Biochemist: An arginine stands out on the exposed strand of our target, a bacterial Arc-like DNA binding domain-containing protein.

The target sequence is MAVIRKEQKEQMKNVLLRVSIPASLMSELKRTQKLCKENKLYFDIKPDVIAAIEKAIEEALEIVIAEKKSRNK

The starting 88-residue minibinder is YPLDILRRNALETIATIVAIAIIYRNLPPEEREELKPVFEAIMQRAAERAGLTVTFDEDGEPEPTEPNTITFAISDDDLEIILSDDDE

Here is the predicted structure of the unmutated complex.
């Protein structure tokens, strides 16, 4: 992830993505979270999500570049 | 906890969409304005292929507004992940 300087415009806005997911997936996530809490286990999906994002960055760049060329031509 | 193939595809799609949004946020301001429709189209296309719906917003509140929704709030140095709190 690139480092962003904030000294210029302090009105740097958040980017929000809201992704709807299948109800079964949401239920499984919440059930797992509840079970972990009941068993004094730690449950955090953020590290797994970050790892998946890191793997996806090169592919995401290729998609963006291809779409940009398609629109310019 | 192993995931089904379908769930793995959804995770990969979500990760790609978030990565695209991160790339967008790190663009120079001039490019962000020019390329916003491109990034939105790519994210929507990817979501539709996986059977998901994505909403892209730069000024919204990070709170979840609908059931079965994961909100990703991308800021300067953080990624916040919010699971919707519908009924039980």
């Amino acid at each position: 992830m690139a480092v962003i300087r904030k000294e210029q415009k302090e009105q740097m806005k958040n980017v929000l993505l809201r992704v709807s997911i299948p109800a079964s997936l949401m239920s499984e996530l919440k059930r797992t979270q509840k079970l972990c809490k009941e068993n004094k286990l730690y449950f955090d999906i953020k590290p797994d999500v970050i790892a998946a994002i890191e793997k996806a960055i090169e592919e995401a760049l290729e998609i963006v570049i291809a779409e940009k060329k398609s629109r310019n031509k | 906890y192993p995931l089904d193939i379908l769930r793995r595809n959804a995770l990969e799609t979500i990760a790609t969409i978030v990565a695209i949004a991160i790339i967008y946020r790190n663009l120079p301001p001039e490019e962000r304005e020019e390329l916003k429709p491109v990034f939105e189209a790519i994210m929507q296309r990817a979501a539709e292929r996986a059977g998901l719906t994505v909403t892209f917003d730069e000024d919204g509140e990070p709170e979840p507004t609908e059931p079965n929704t994961i909100t990703f709030a991308i800021s300067d140095d953080d990624l916040e992940i919010i699971l919707s709190d519908d009924d039980e």

Structural biologist: That is target R18. All structures and outcomes here are computed, with no experimental test. Edited residues are the binder's, and their partners are the target's. The reference is the best design so far.

Biochemist: The first trial is D59N, T69S and A73L. D59 salt-bridges K13, T69 touches R18, and A73 grazes V15 and L16. How does it fare against the start?

Structural biologist: About equally, by prediction, so the start stays. N59 loses the salt bridge, S69 keeps R18, and L73 reaches N14 and L16. Gains and losses may cancel.

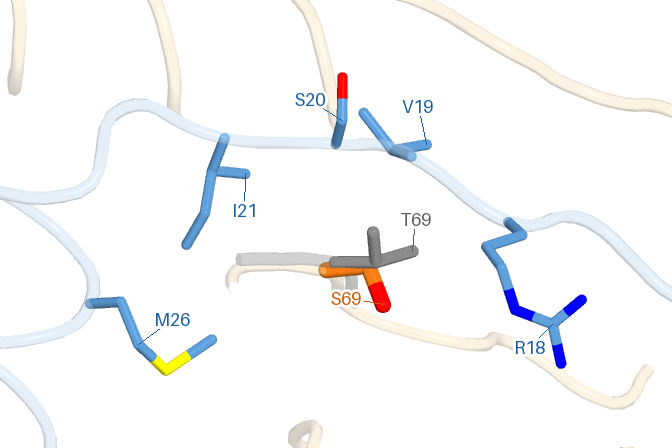
T69S near target R18 and V19, with old side chains gray, new ones orange and target residues blue. Only one of the repeated predictions is pictured each time, with dashes for its possible hydrogen bonds; the discussion ignores those that don't recur across predictions.

Biochemist: Consider Y1D, A15S, N26L and I42V. Only helical A15, against A52 and I53, and I42, against I63, V64 and E67, have steady partners. What happens to binding?

Structural biologist: It is predicted to hold, and the reference stands. Small S15 keeps its partners, while the shorter V42 loses V64, apparently at little cost.

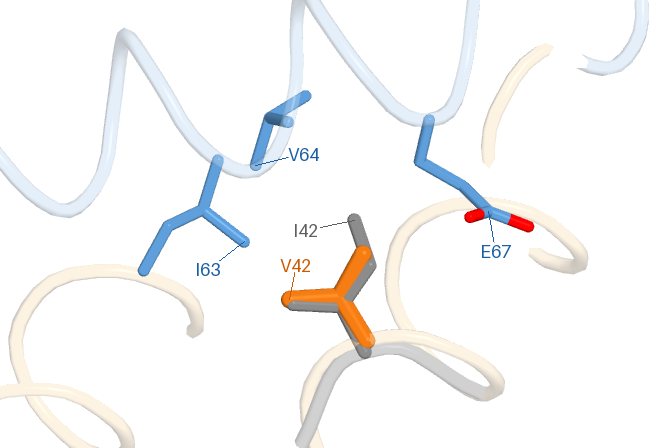
I42V beside target I63, V64 and E67.

Biochemist: Verdict on R8E, T16M, V18I and T55D? R8 is free, T16 grazes the target helix, V18 touches L17 and I53, and T55 pairs backbones with R18.

Structural biologist: Beneficial in the model, making this the reference. M16 lies along A56, E59, A60 and I63, I18 keeps its partners, and D55 adds a salt bridge to R18. Longer nonpolar reach and complementary charge could both contribute.

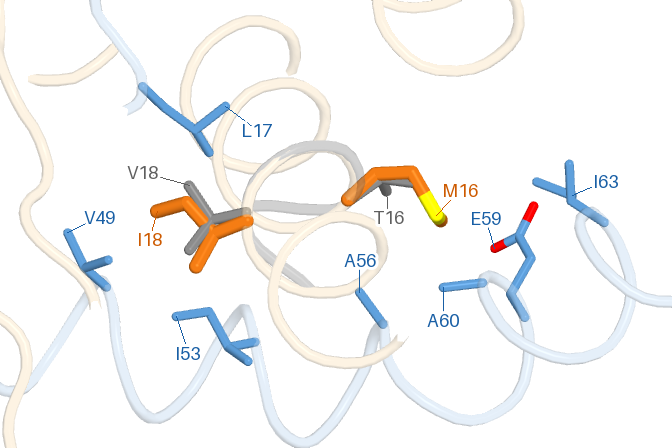
T16M and V18I among target L17, I53, A56 and I63.

Biochemist: What are L11Y, E61R, P62R and S84A likely to do? L11 touches V49 and A52, P62 grazes L16, and E61 and S84 make backbone hydrogen bonds to R18 and K30.

Structural biologist: Likely weaken predicted binding. Y11 adds hydrogen bonds to the D48 and V49 backbone, R62 replaces position 61 at R18, and A84 keeps K30. Extra positive charge near R18 may hurt.

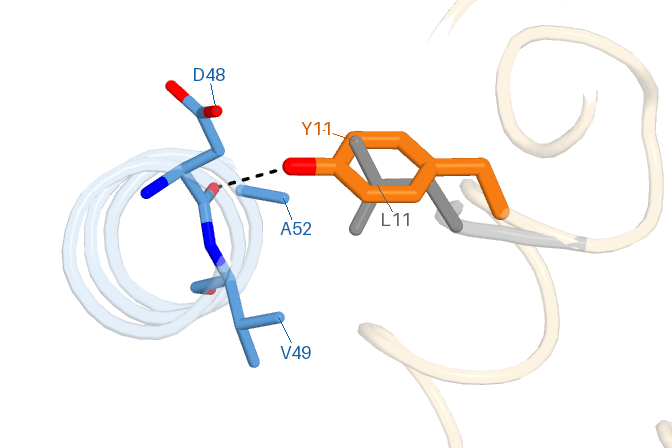
L11Y beside target D48, V49 and A52.

Biochemist: How do R7K, A15V, I17Y and A19K compare? On the first helix, R7 grazes S24, A15 meets A52 and I53, I17 meets L17, and A19 meets A56 and I57.

Structural biologist: Far worse, with no reliable complex predicted. Larger side chains, one charged, may not fit where the helices approach closely.

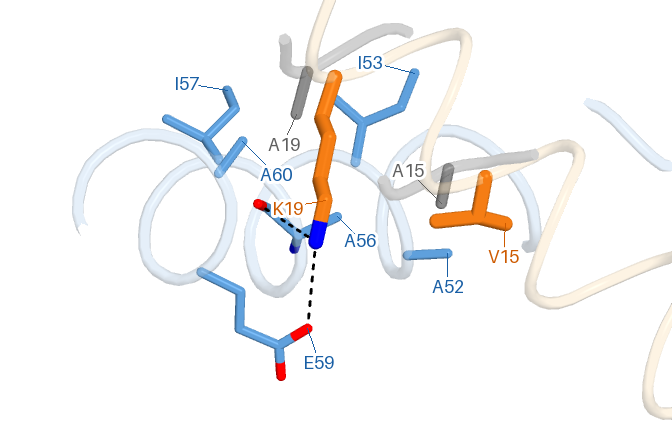
A19K and A15V facing target A52, I53, A56 and I57.

Biochemist: Take I5A, F56L, E58P and S84G. I5 grazes L25 and L29, F56 covers V15 and L17, E58 brushes K13 and N14, and S84 bonds to K30. Does binding rise, fall or hold?

Structural biologist: It falls in the model. L56 keeps only V15, and binder I18 and A21 also lose L17. Uncovering that leucine is a plausible cause.

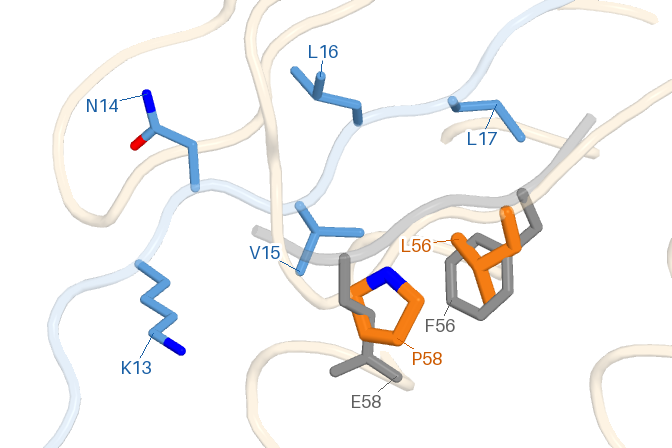
F56L and E58P along target K13 to L17.

Biochemist: Your verdict on R32Q, E61A and L79Y? R32 is free, while the E61 and L79 backbones bond to R18 and K46.

Structural biologist: Strongly detrimental, as computed. A61 keeps its bond, but Y79 only skims K46 and I50. The ring may displace that strand, though one lost bond hardly explains so large a drop.

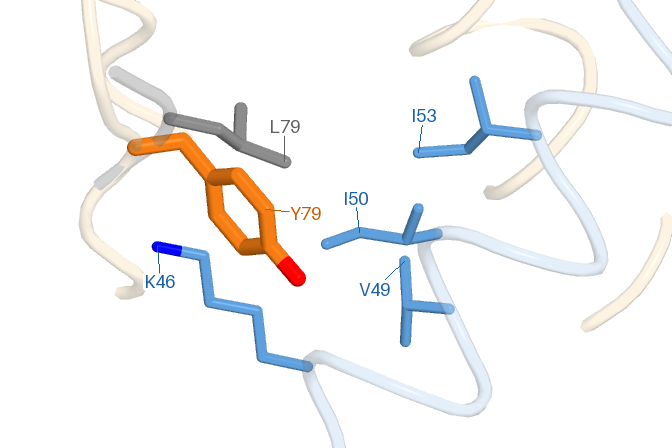
L79Y near target K46 and I50.

Biochemist: What should R7I, I23V and L83K do? R7 grazes S24, I23 rests on I57, A60 and L61, and L83 on M26.

Structural biologist: Sharply diminish predicted binding, leaving no dependable pose. Shortening one hydrophobic contact and charging another could both be costly.

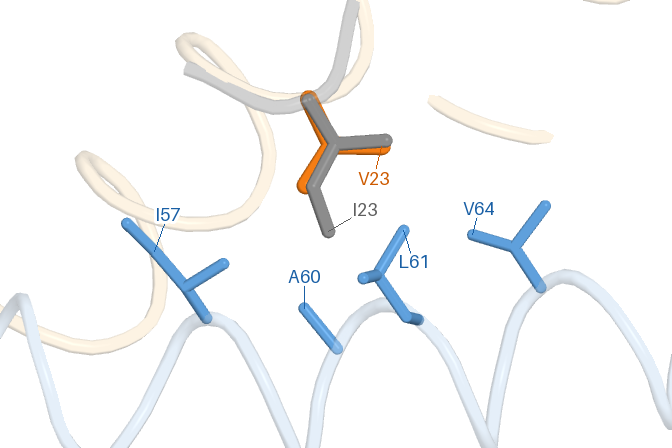
I23V facing target I57, A60, L61 and V64.

Biochemist: How do L6I, R7K, P29E and F72L fare? L6 brushes L29 and I45, R7 brushes S24, P29 is free, and strand residue F72 covers L17 and V19.

Structural biologist: Worse, by prediction. K7 reaches L25, but L72 loses V19 despite keeping its backbone pairing. Leucine may underfill the ring's space.

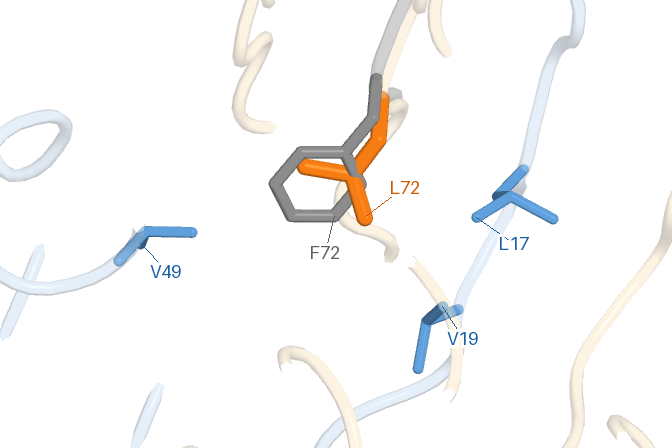
F72L near target L17, V19 and V49.

Biochemist: Consider A15G, I42L and A73L. A15 meets A52 and I53, I42 meets I63, V64 and E67, and A73 grazes V15 and L16. Which way does binding go?

Structural biologist: Up in the model, and this becomes the reference. G15 makes only light contact, L42 keeps its partners, and L73 reaches N14 and L16. Binder I23 gains V64, so glycine may let the helices settle differently. L73 also appeared in a neutral trial, so its share is unclear.

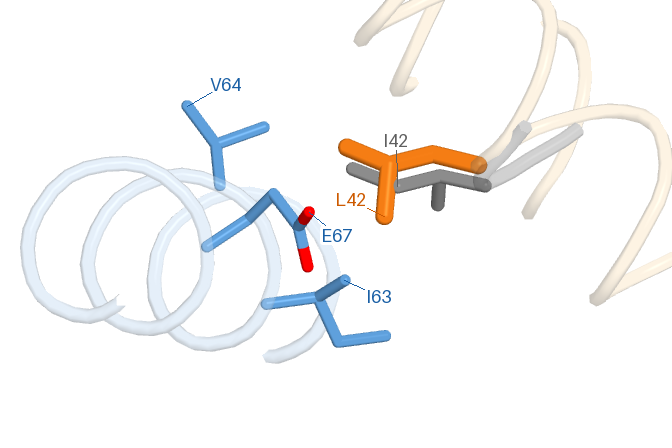
I42L against target I63, V64 and E67.

Biochemist: And the verdict on L11H, D76P, D78I and L83F? L11 touches D48, V49 and A52, D76 brushes E10 and M12, D78 salt-bridges K46, and L83 touches M26.

Structural biologist: Very detrimental, with no trustworthy pose predicted. Isoleucine cannot form that salt bridge, and histidine may suit the nonpolar patch poorly.

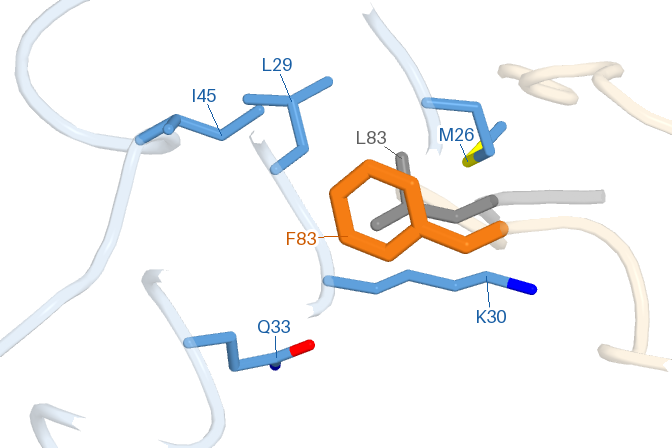
L83F near target M26, Q33 and I45.

Biochemist: What would I23K, P62V, D78S and L83Y do? I23 touches I57, A60, L61 and V64, P62 grazes L16, D78 pairs with K46, and L83 meets M26.

Structural biologist: Likely cut binding severely, the model says. K23 and S78 lose their partners, and Y83 shifts to Q33 and I45. Lysine probably cannot replace isoleucine's hydrophobic packing.

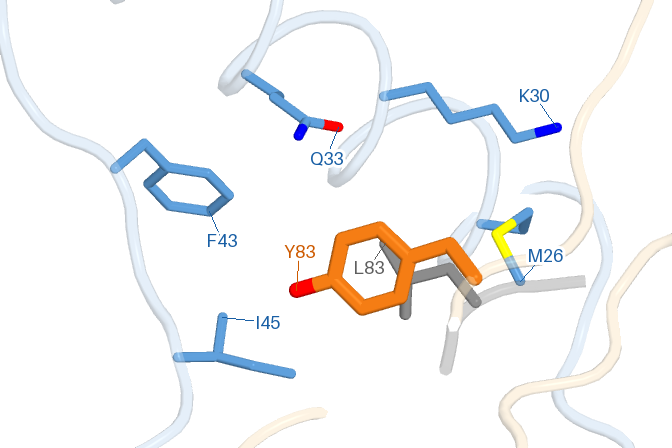
L83Y among target M26, Q33 and I45.

Biochemist: How do T53S, D55T, D57E and T71A compare? T53, D55 and D57 pair backbones with S20, R18 and L16, both aspartates salt-bridge R18, and T71 skims that strand.

Structural biologist: About equally in the prediction, so nothing carries forward. T55 loses its salt bridge and E57 keeps one. The backbone pairing survives, which may explain the tolerance.

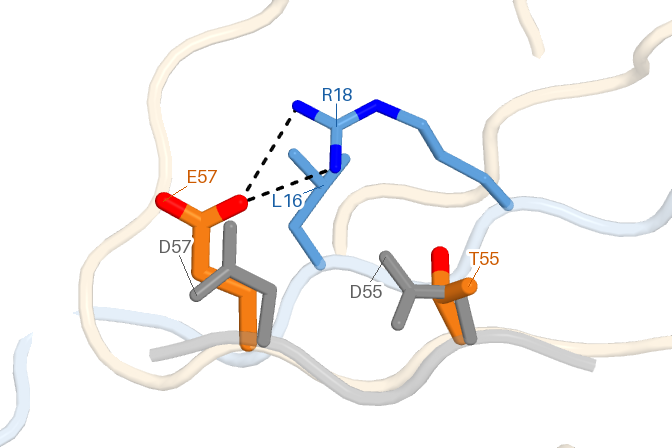
D57E and D55T beside target L16 and R18.

Biochemist: Take P37D, D57R and D59N. P37 is free, D57 binds L16 and R18, and D59 touches K13. Is binding raised, lowered or preserved?

Structural biologist: Preserved, as modelled, leaving the reference unchanged. D37 salt-bridges R71, and N59 bonds to the K13 and N14 backbone, perhaps offsetting the like charges of binder R57 and target R18.

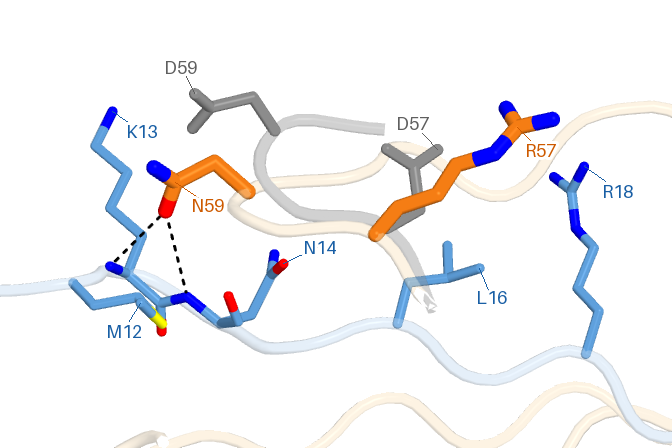
D57R and D59N near target K13, N14 and R18.

Biochemist: Verdict on A19L, L52F and E58L? A19 meets A56 and I57, loop residue L52 meets V19, and E58 brushes K13 and N14.

Structural biologist: Detrimental, by prediction, although F52 adds I21, P22 and L25. L19 keeps its partners, but binder M16 loses A56 and E59, suggesting that bulk at 19 wedges the helices apart.

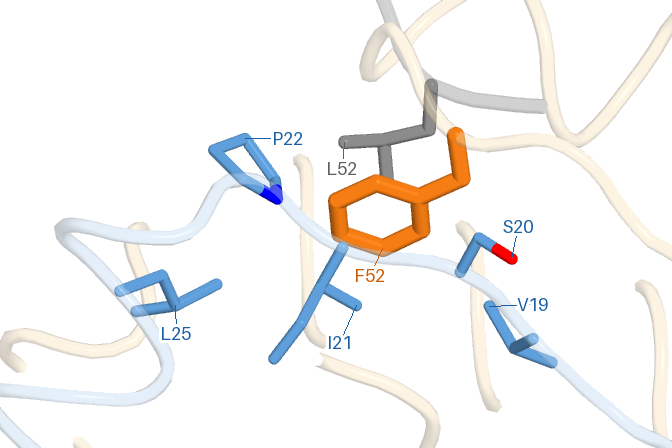
L52F beside target V19, I21, P22 and L25.

Biochemist: What are Y1S, I5A, L52M and D57R likely to do? Y1 and I5 are free, L52 meets V19, and D57 binds L16 and R18.

Structural biologist: Likely enhance predicted binding, giving a new reference. M52 only skims V19, S20 and I21. R57 trades its salt bridge for packing on L16, and binder R7 regains one with E28. The contacts do not clearly explain the gain.

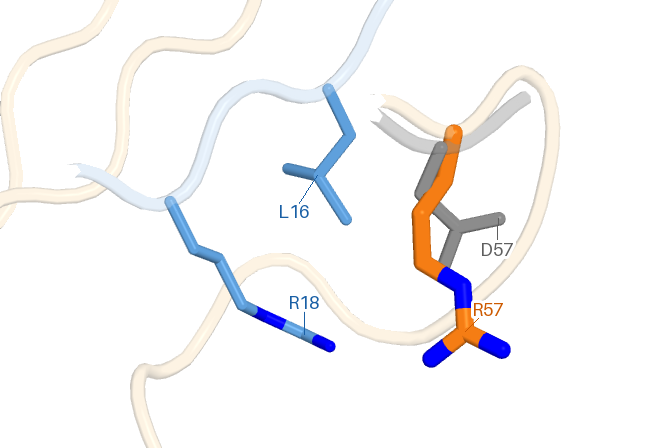
D57R beside target L16 and R18.

Biochemist: Which design is best overall?

Structural biologist: That last one, predicted to bind far better than the start. It carries R8E, T16M, V18I and T55D, then A15G, I42L and A73L, then Y1S, I5A, L52M and D57R.

Its sequence is SPLDALRENALETIGMIIAIAIIYRNLPPEEREELKPVFEALMQRAAERAGMTVDFREDGEPEPTEPNTITFLISDDDLEIILSDDDE

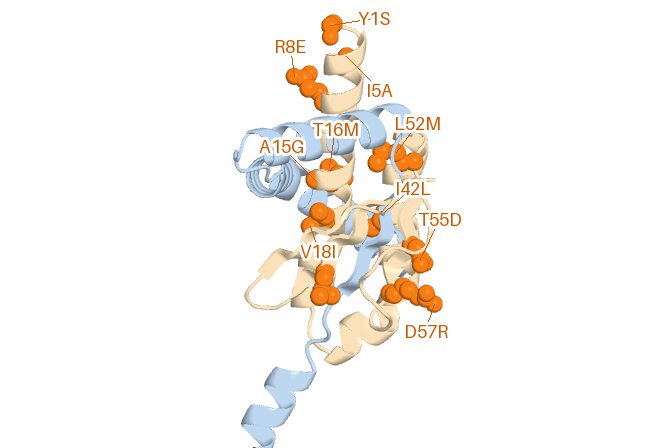
The final complex, with the target pale blue, the binder pale orange and changed side chains as orange spheres.

Biochemist: So what does this target want?

Structural biologist: The predictions favor binder strands pairing along both sides of target V15 to I21, with aromatic F56 and F72 covering L17. Against the target's long helix they favor small residues at binder 15 and 19, and nonpolar L11, M16, I23 and L42. Near the binder's end, they favor keeping D78 and L79 at K46, and L83 on M26. An acid at 55 suits R18, but 57 accepts either charge.

They disfavor bulk at 19, shortening or charging 23, smaller residues at 56 and 72, and rings at 11, 79 or 83. Since edits always came in groups, each preference remains an inference.